Client: The target is an ABC-type quaternary amine transporter, or perhaps one domain of it, from a family that uses ATP to move molecules across membranes. Target sequence: MIAVENVSKTYGGQTALAATSLDFAEGKTTVLIGPSGCGKSTLLRIIVGLITPDAGRVALDGQEMTPASAERLRHGIGYVIQDGGLFPHLTAERNVTLLARFLGRPNGEMEGRVKELADLVQLPRESLARFPANLSGGQRQRVGLMRALMLDPKLLLLDEPLGALDPITRYELQTQLKEIFERLGKTVILVTHDMGEAAYFATGEIVLMQSGKIVQRGSLDDLLERPAQPYVSQFIRAQRSPLADVPEVPSA
The binder is a nanobody, numbered straight along the chain rather than by an antibody scheme. Starting design: QVQLQESGGGLVQAGGSLRLSCAASGNISSLKFMGWYRQAPGKERELVASIIAGIEIGYADSVKGRFTISRDNAKNTVYLQMNSLKPEDTAVYYCAAPTSLLLLGLGGREGGMDYWGQGTQVTVSS

The two are predicted to dock like this:
């Protein structure tokens, strides 16, 4: 369980995150959604201990995230970012195993885990020997996911994991990620600006943020049927596909 | 908190050599991974060399065989020995380090580096 208790952060007099409290349901996917600059990334970075909050605290499984505990607690966290975040001079396999090699894990154990993960994310085994420049965007994201899962963390943090992908690849990976989350039963925090992704992935709450504040949290139905303020409905409406309101176009 | 300071840049003729230094202050486990990046005028910043202490050294293809990265653990200093310099090597050179190997990528997507020095200019004349 992750508990965020009254955390805040200000940079040079500008509030990046107002006092915020959140609990993330264990084994469920909670989605943080909102426009650019709304505080989502600041909150994520505070959760993993990269940014020290000005006030408040974060606890992971009842243990406070502090400068002294951060490195140890991060072993239980897997992180996936947009564009994969891979070292370009390492092969896919070397990227996936980097931390395990740093921690001195036995080669046989690592080899077995890599094979298991490649099957899980449906990455062809031959792709493991390639450098990131020779992988597709979808393949780089799959490698990033393998890296995040390598140490079998309890918590996954995904920061815009589908944002750089073409629509067809995005749909394929989206479906696959949902199956993976359900199969593994991990606690997931997904950050996105896309309401469709929020609706698709959330098995816990959807948390809408704006200007460093939580505007509303709840189920998709809560946001649609019981908006806490007009902005909630405006944000959702701005996300509607124009094609949903256009008559079906005849085939050429 | 980690602070990185580059030194050793300058003007050199093609075929010459320079040795860059990156002194690190502070105390974090990320000091075991350090990288050299460069940015030529009008181009994107690119990884040139990296060292992960006890594990791995890597080089960009464009500098392989000419550049050598090394580390002095006692001084918390990483070096980049640059030999057989070419005009194409002209750039501002930066050293960088991540906060944690566990969370590569959180610091802004430039190879997962969170700490950057201010840079040192290397100019290679014809």
């Amino acid at each position: 369980m992750i508990a965020v208790e009254n955390v805040s952060k200000t940079y040079g007099g500008q509030t990046a995150l107002a006092a915020t409290s959140l609990d993330f349901a264990e084994g469920k996917t909670t989605v943080l959604i909102g426009p650019s600059g709304c505080g989502k990334s600041t909150l994520l970075r505070i959760i993993v201990g990269l940014i020290t909050p000005d006030a408040g605290r974060v606890a992971l499984d009842g243990q406070e995230m502090t400068p002294a505990s951060a490195e140890r607690l991060r072993h239980g966290i897997g992180y996936v970012i947009q564009d994969g975040g891979l070292f370009p001079h390492l092969t896919a396999e070397r990227n996936v195993t980097l931390l395990a090699r740093f921690l001195g894990r036995p080669n046989g154990e690592m080899e077995g885990r890599v094979k298991e993960l490649a099957d899980l994310v449906q990455l062809p085994r031959e792709s493991l020997a390639r450098f990131p420049a020779n992988l597709s965007g979808g393949q780089r994201q799959r490698v990033g996911l393998m890296r995040a899962l390598m140490l079998d963390p309890k918590l996954l943090l995904l920061d815009e994991p589908l944002g750089a992908l073409d629509p067809i690849t995005r749909y394929e990976l989206q479906t696959q990620l949902k199956e993976i989350f359900e199969r593994l039963g991990k606690t997931v925090i997904l950050v996105t600006h896309d309401m469709g992704e929020a609706a698709y992935f959330a098995t816990g709450e959807i948390v809408l943020m704006q200007s460093g504040k939580i505007v509303q949290r709840g189920s998709l139905d809560d946001l649609l049927e019981r908006p806490a303020q007009p902005y909630v409905s405006q944000f959702i409406r701005a996300q509607r596909s124009p094609l949903a309101d256009v008559p079906e176009v005849p085939s050429a | 908190q980690v602070q990185l300071q580059e030194s050793g840049g300058g003007l050199v003729q093609a075929g010459g050599s320079l040795r860059l230094s990156c002194a690190a202050s502070g105390n974090i486990s990320s000091l075991k991974f350090m990288g050299w990046y460069r940015q030529a005028p009008g181009k994107e910043r690119e990884l040139v060399a990296s060292i992960i202490a006890g594990i791995e050294i890597g080089y960009a293809d464009s500098v392989k065989g000419r550049f050598t990265i090394s580390r002095d653990n006692a001084k918390n200093t990483v070096y980049l020995q640059m030999n057989s310099l070419k005009p194409e090597d002209t750039a501002v050179y930066y050293c960088a380090a991540p906060t944690s190997l566990l969370l590569l990528g959180l610091g802004g997507r430039e190879g997962g580096m969170d700490y950057w020095g201010q840079g040192t200019q290397v100019t290679v004349s014809s």
What does the binding site look like?

Consultant: It is a greasy surface with charges around it. Target loop residues Q82 to L90 run through it, with F87, P88 and H89 exposed. On one side are target helix residues E71, R74 and H75; on another, L98, L99, R101 and F102. Strand residues I77, Y79 and I81 add more hydrophobic surface. Every structure here, and every verdict on binding, is computed from a modelled interface rather than measured, so whether any of these designs really binds is unknown.

Client: And how does the starting nanobody sit on it?

Consultant: Its CDR3 supplies a run of leucines, L101 to L104 plus L106, that meets the helices and strands. In CDR2, I52 and I55 lie against target L98, R101 and F102, while E56 forms a salt bridge with target R94 and R101. Binder F33 covers target F87, and framework L47 covers P88 and H89. This design is the first running best.

Client: The first mutant has two mutations: I to Y at position 55 in CDR2, and L to R at position 102 in CDR3. What happens?

Consultant: It is expected to hurt, so the starting design stays the running best. I55 rests on target R101 and F102, and L102 on E71, R74, H75 and L99. The mutant gives no pose reliable enough to show what replaces those contacts. One likely factor is R102's positive charge arriving near target R74, though Y55 could share the blame.

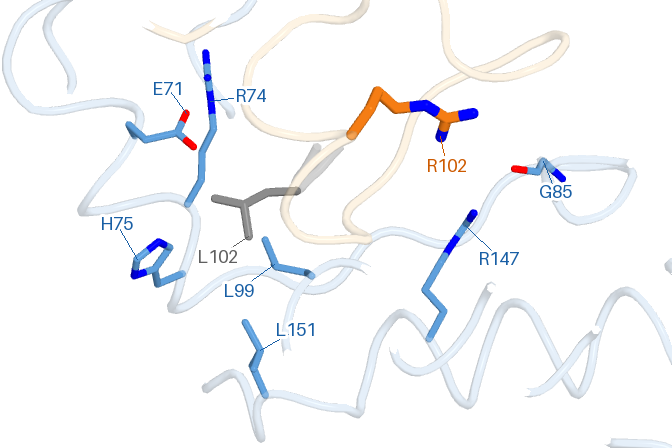
L to R at position 102, laid onto the earlier design's pose, near target E71, R74, H75 and L99; the old side chain is gray, the new one orange and the target's residues blue. Only one of the repeated predictions is pictured each time, with dashes for its possible hydrogen bonds; the discussion ignores those that don't recur across predictions.

Client: Next, L to R at position 102 again, now with G to S at position 105, also in CDR3.

Consultant: Computed binding goes down again, and the running best is unchanged. The greasy L102 contacts are at stake once more, while G105 only grazes target I81. No trustworthy new pose emerges. A charge in place of a hydrophobic side chain may be the problem, but this pair cannot say whether S105 helps or harms.

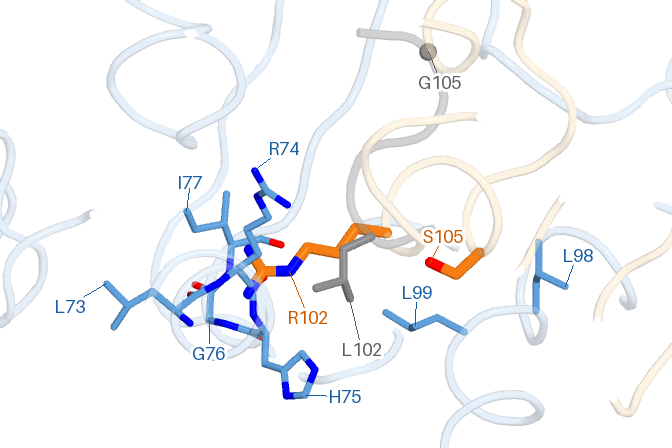
L to R at position 102 and G to S at position 105, laid onto the earlier design's pose, near target R74, H75, I77 and L99.

Client: What about Y to T at position 59 in CDR2, together with L to Q at position 106 in CDR3?

Consultant: This mutant is expected to hurt, and it is not carried forward. L106 sits against target L50 and Y79, and its backbone hydrogen-bonds to R45. Y59 has only a light contact with target H89. The replacements cannot be placed with confidence. Polar Q106 probably suits that greasy spot poorly, though the two mutations are not separated.

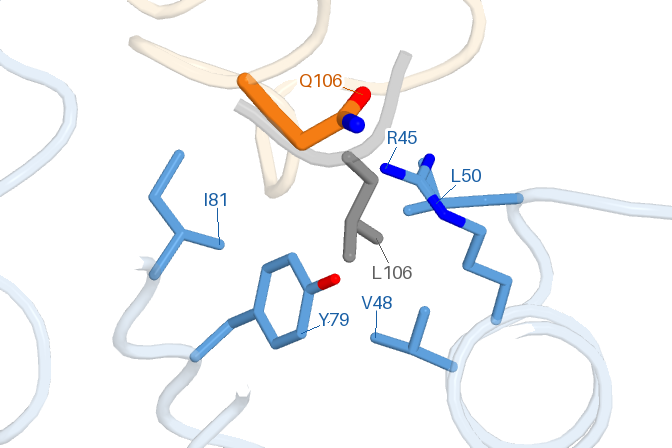
L to Q at position 106, near target R45, V48, L50, Y79 and I81.

Client: Now a single mutation: A to L at position 53 in CDR2.

Consultant: Computed binding drops, so the running best stays put. A53 has no steady contact with the target, so there is little to lose directly. The larger L53 doesn't settle into a dependable pose, and the contacts don't explain the result.

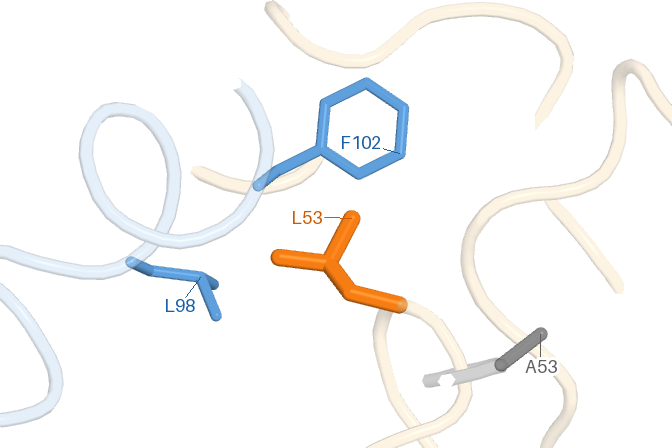
A to L at position 53, near target L98 and F102.

Client: The next mutant pairs T to S at position 99 with L to W at position 103, both in CDR3.

Consultant: No real change is predicted, and the running best is kept. T99 sits on target L50, and S99 only skims it. L103 leans on target V48 and R74, whereas W103 makes slight contact with L50 and F87. The pose shifts: L104 reaches L98, L106 swaps L50 for I81, and the backbone of L106 gives up its hydrogen bond to R45 while that of G105 gains one to R147. Gains and losses seem to cancel.

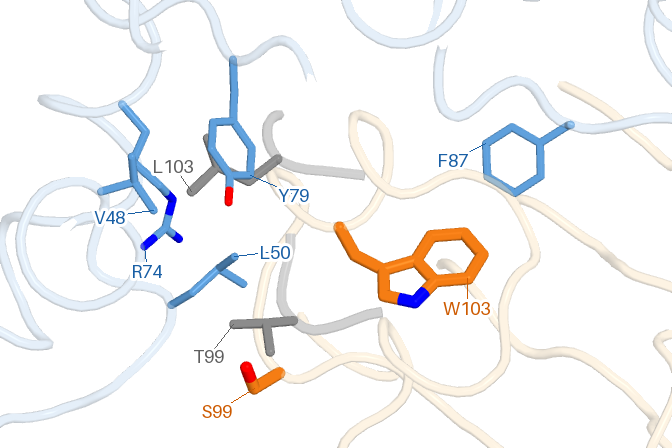
L to W at position 103 and T to S at position 99, near target V48, L50, R74, Y79 and F87.

Client: Then four at once: S to N at position 29 in CDR1, I to P at 52 and I to R at 55 in CDR2, and L to V at 106 in CDR3.

Consultant: That combination is expected to hurt, and it is set aside. S29 has no steady contact, but the other three do: I52 with target L98, I55 with R101 and F102, and L106 with L50 and Y79. None of the new side chains is placed reliably. R55 would bring positive charge beside target R101, a plausible cost, but four mutations together leave the blame unassigned.

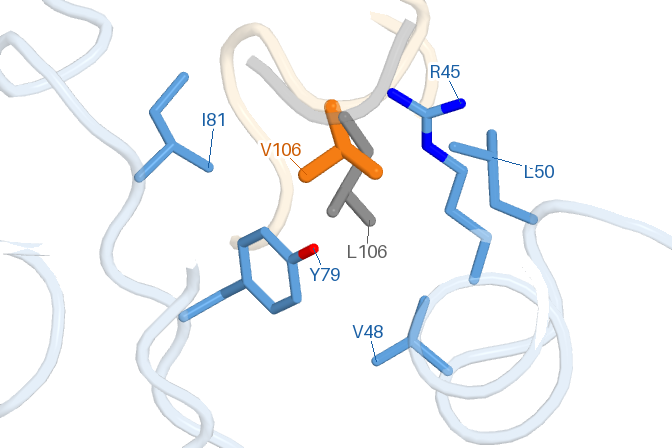
L to V at position 106, near target R45, V48, L50, Y79 and I81.

Client: Another four: F to Y at position 33 in CDR1, I to L at 55 and Y to E at 59 in CDR2, and G to R at 111 in CDR3.

Consultant: Down again in computed binding, with the running best untouched. F33 covers target F87 and I55 covers R101 and F102, while Y59 and G111 make only faint contacts, with H89 and F87 respectively. The model offers no firm replacement pose. I to L is a mild swap, so the cause may lie elsewhere, but nothing here isolates it.

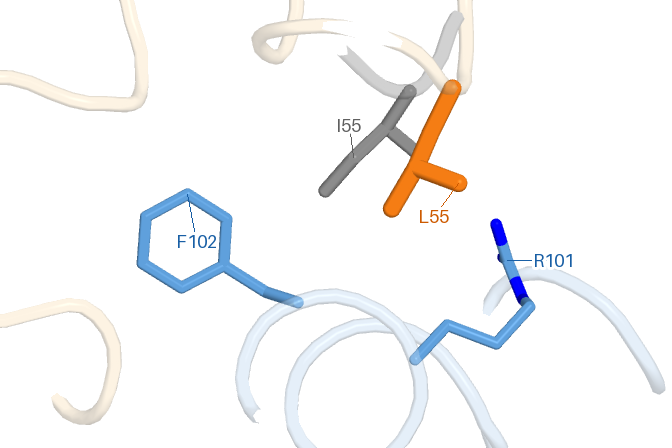
I to L at position 55, near target R101 and F102.

Client: A single mutation in CDR3: L to F at position 101.

Consultant: Computed binding stays about level, so the mutant does not replace the running best. L101 rests on target F102; F101 keeps that contact and adds L98. Meanwhile neighbouring L102 lets go of target H75. The wider aromatic ring seems to buy reach at one place and lose it at another.

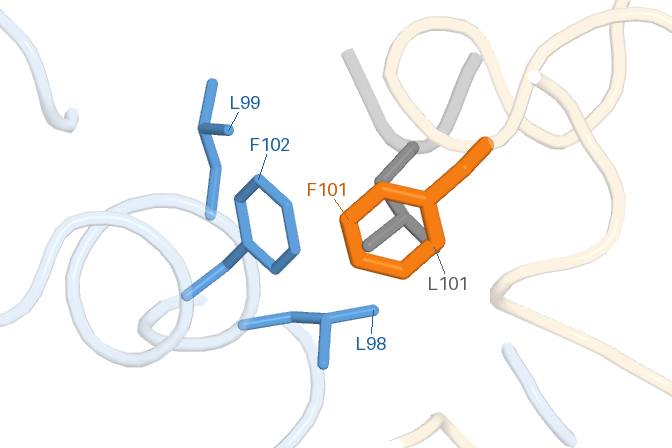
L to F at position 101, near target L98, L99 and F102.

Client: Next, E to Y at position 56 in CDR2, on its own.

Consultant: This one is expected to hurt, and E56 stays. It forms a salt bridge with target R94 and R101 and also touches L90. Y56 has no pose worth trusting. Because the mutation stands alone, the drop belongs to it, and losing the negative charge opposite two arginines is the likely reason.

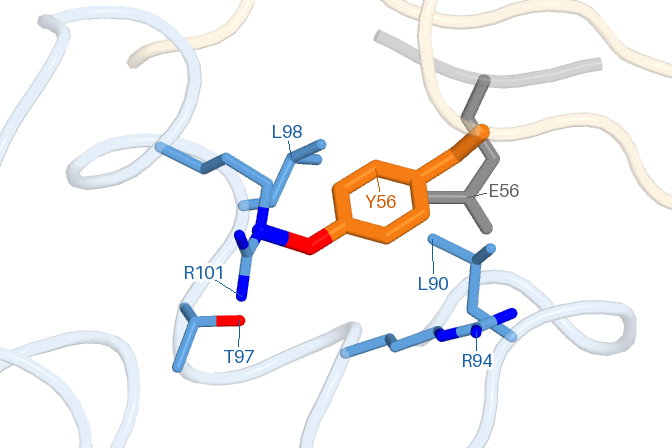
E to Y at position 56, near target L90, R94, L98 and R101.

Client: Back to position 106 in CDR3, with L to F as the only mutation.

Consultant: Computed binding goes up, and this mutant becomes the running best. L106 meets target L50 and Y79; F106 meets those plus L44, R45 and V48. The backbone hydrogen bond to R45 is no longer seen, while L103 gains contact with L50. The larger aromatic side chain probably covers more of this greasy patch.

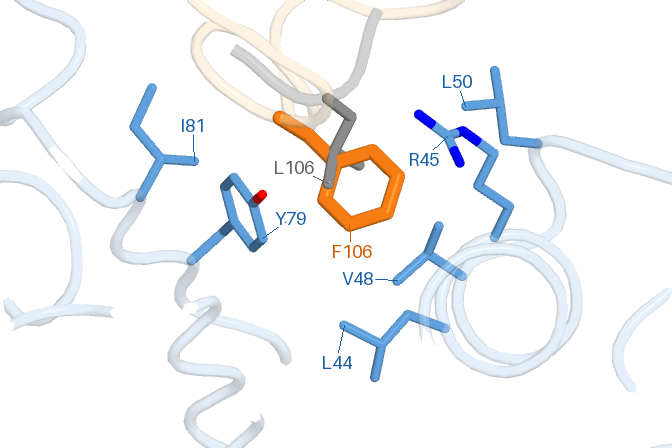
L to F at position 106, near target L44, R45, V48, L50, Y79 and I81.

Client: On top of F106, four mutations: A to L at position 53 and G to A at 58 in CDR2, then G to S at 105 and G to E at 111 in CDR3.

Consultant: The set is expected to help by a large margin, and it is the new running best. L53 now rests on target L98 and F102, A58 on H89, and S105 on Y79, with its backbone hydrogen-bonded to R147. E111 only grazes R45. The pose shifts too: I52 reaches F87, A60 reaches H89 and S100 hydrogen-bonds to R74, while S50 loses its hydrogen bond to H89 and L102 leaves E71 and H75. Added hydrophobic contact is a likely contributor, but no single mutation earns the credit. L53 fails alone in the starting design, so its value seems to depend on its surroundings.

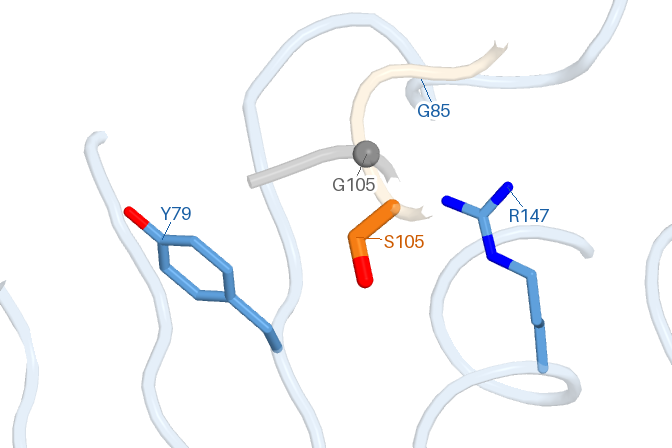
G to S at position 105, near target Y79, G85 and R147.

Client: From there, four in CDR3: L to I at position 101, L to M at 103, S to E at 105 and G to R at 107.

Consultant: Computed binding falls sharply, and the running best holds. In it, L101 touches target E71 and F102, L103 touches L50, S105 sits on Y79, and the backbone of G107 hydrogen-bonds with that of G85. No confident contacts replace these. Two bulky charged side chains where small residues fit is a reasonable suspicion, but the four are not separated.

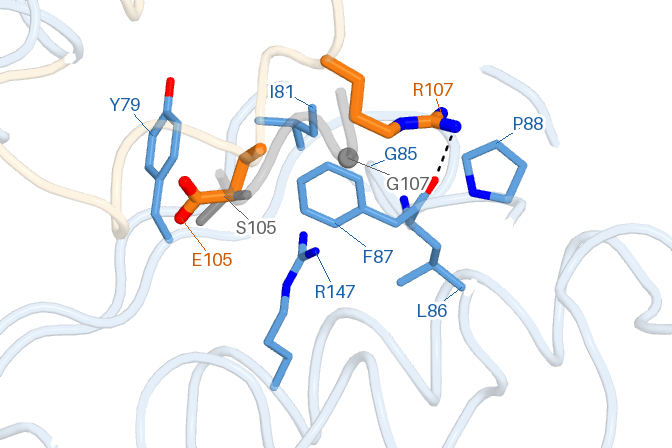
S to E at position 105 and G to R at position 107, near target Y79, G85, F87 and R147.

Client: Now L to M at position 53 in CDR2, with L to K at 102, G to D at 108 and R to N at 109 in CDR3.

Consultant: A large loss is predicted, and nothing is carried forward. L53 rests on target L98 and F102, L102 on V48, R74 and Y79, and R109 forms a salt bridge with D83; G108 just brushes F87. The mutant's own pose is too uncertain to read. N109 cannot keep that salt bridge, as it carries no charge, which may be part of the cost.

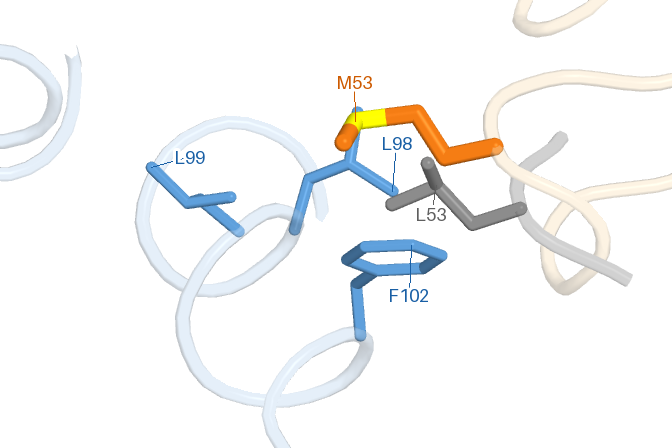
L to M at position 53, near target L98, L99 and F102.

Client: Two more: Y to Q at position 59 in CDR2 and G to Y at 107 in CDR3.

Consultant: This pair is expected to hurt badly, so the running best remains. Y59 has a marginal contact with target H89, while G107 pairs backbone to backbone with G85. Neither new side chain finds a believable position. A bulky Y107 may crowd the close approach to G85, though Q59 cannot be ruled out.

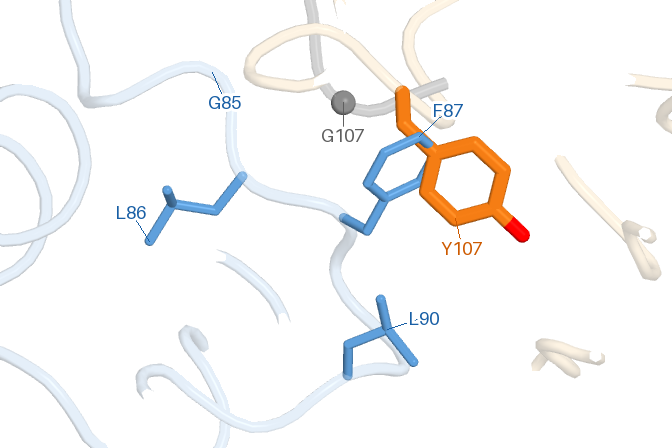
G to Y at position 107, laid onto the earlier design's pose, near target G85, L86, F87 and L90.

Client: And P to A at position 98 with L to I at 101, both in CDR3?

Consultant: Computed binding rises, and this mutant takes over as the running best. Position 98 has no steady target contact before or after. L101 touches target E71 and F102; I101 touches E71, R74, H75 and L99, and R109 also gains contact with I81. I101 may simply fit better among those helix residues, but A98 could contribute through the loop itself.

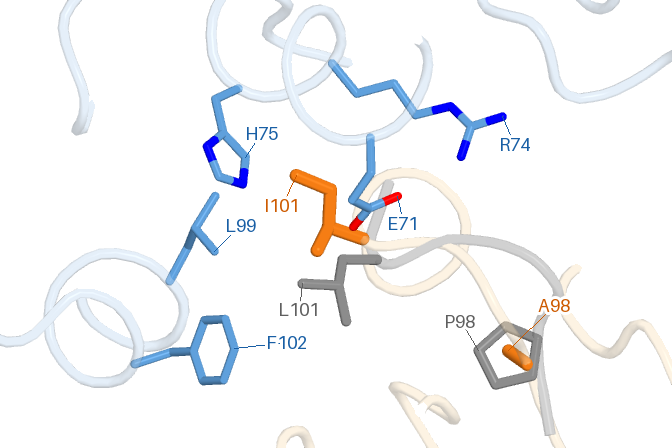
L to I at position 101 and P to A at position 98, near target E71, R74, H75, L99 and F102.

Client: So which design ends up best overall?

Consultant: That last mutant, predicted to be far better than the starting design and with a confident modelled interface. It carries L53, A58, A98, I101, S105, F106 and E111. Final design: QVQLQESGGGLVQAGGSLRLSCAASGNISSLKFMGWYRQAPGKERELVASIILGIEIAYADSVKGRFTISRDNAKNTVYLQMNSLKPEDTAVYYCAAATSILLLSFGGREEGMDYWGQGTQVTVSS

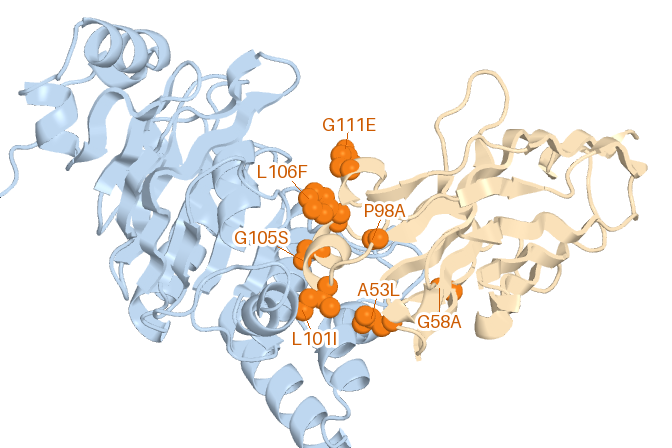
The whole final complex, with the target in pale blue, the binder in pale orange and the side chains that differ from the start as orange spheres.

Client: What does this target want from a binder?

Consultant: The predictions favor a hydrophobic CDR3 core. Position 106 gives the clearest lesson: F helps on its own against target Y79 and its neighbours, while Q and V appear only in losing combinations. At 102, keep L; R and K lose every time, though always in company. Position 101 accepts L or F about equally, and I does well alongside A98 but not in the larger set with E105 and R107.

In CDR2, they favor E56 facing target R94 and R101, the best-isolated charge pairing. Keep I55 against R101 and F102, since Y, R and L all appear in losing mutants, though never alone. L53 can reach L98 and F102, but only in the improved setting. F33 on F87 and L47 on P88 and H89 complete the greasy contact.

Around the 82 to 90 loop, small residues look safest: S at 105 and G at 107, with R109 paired to target D83. What to avoid is positive charge at 102, loss of the negative charge at 56, and, more tentatively, bulk at 107. Where mutations come together, treat the lesson as a lead to test one change at a time.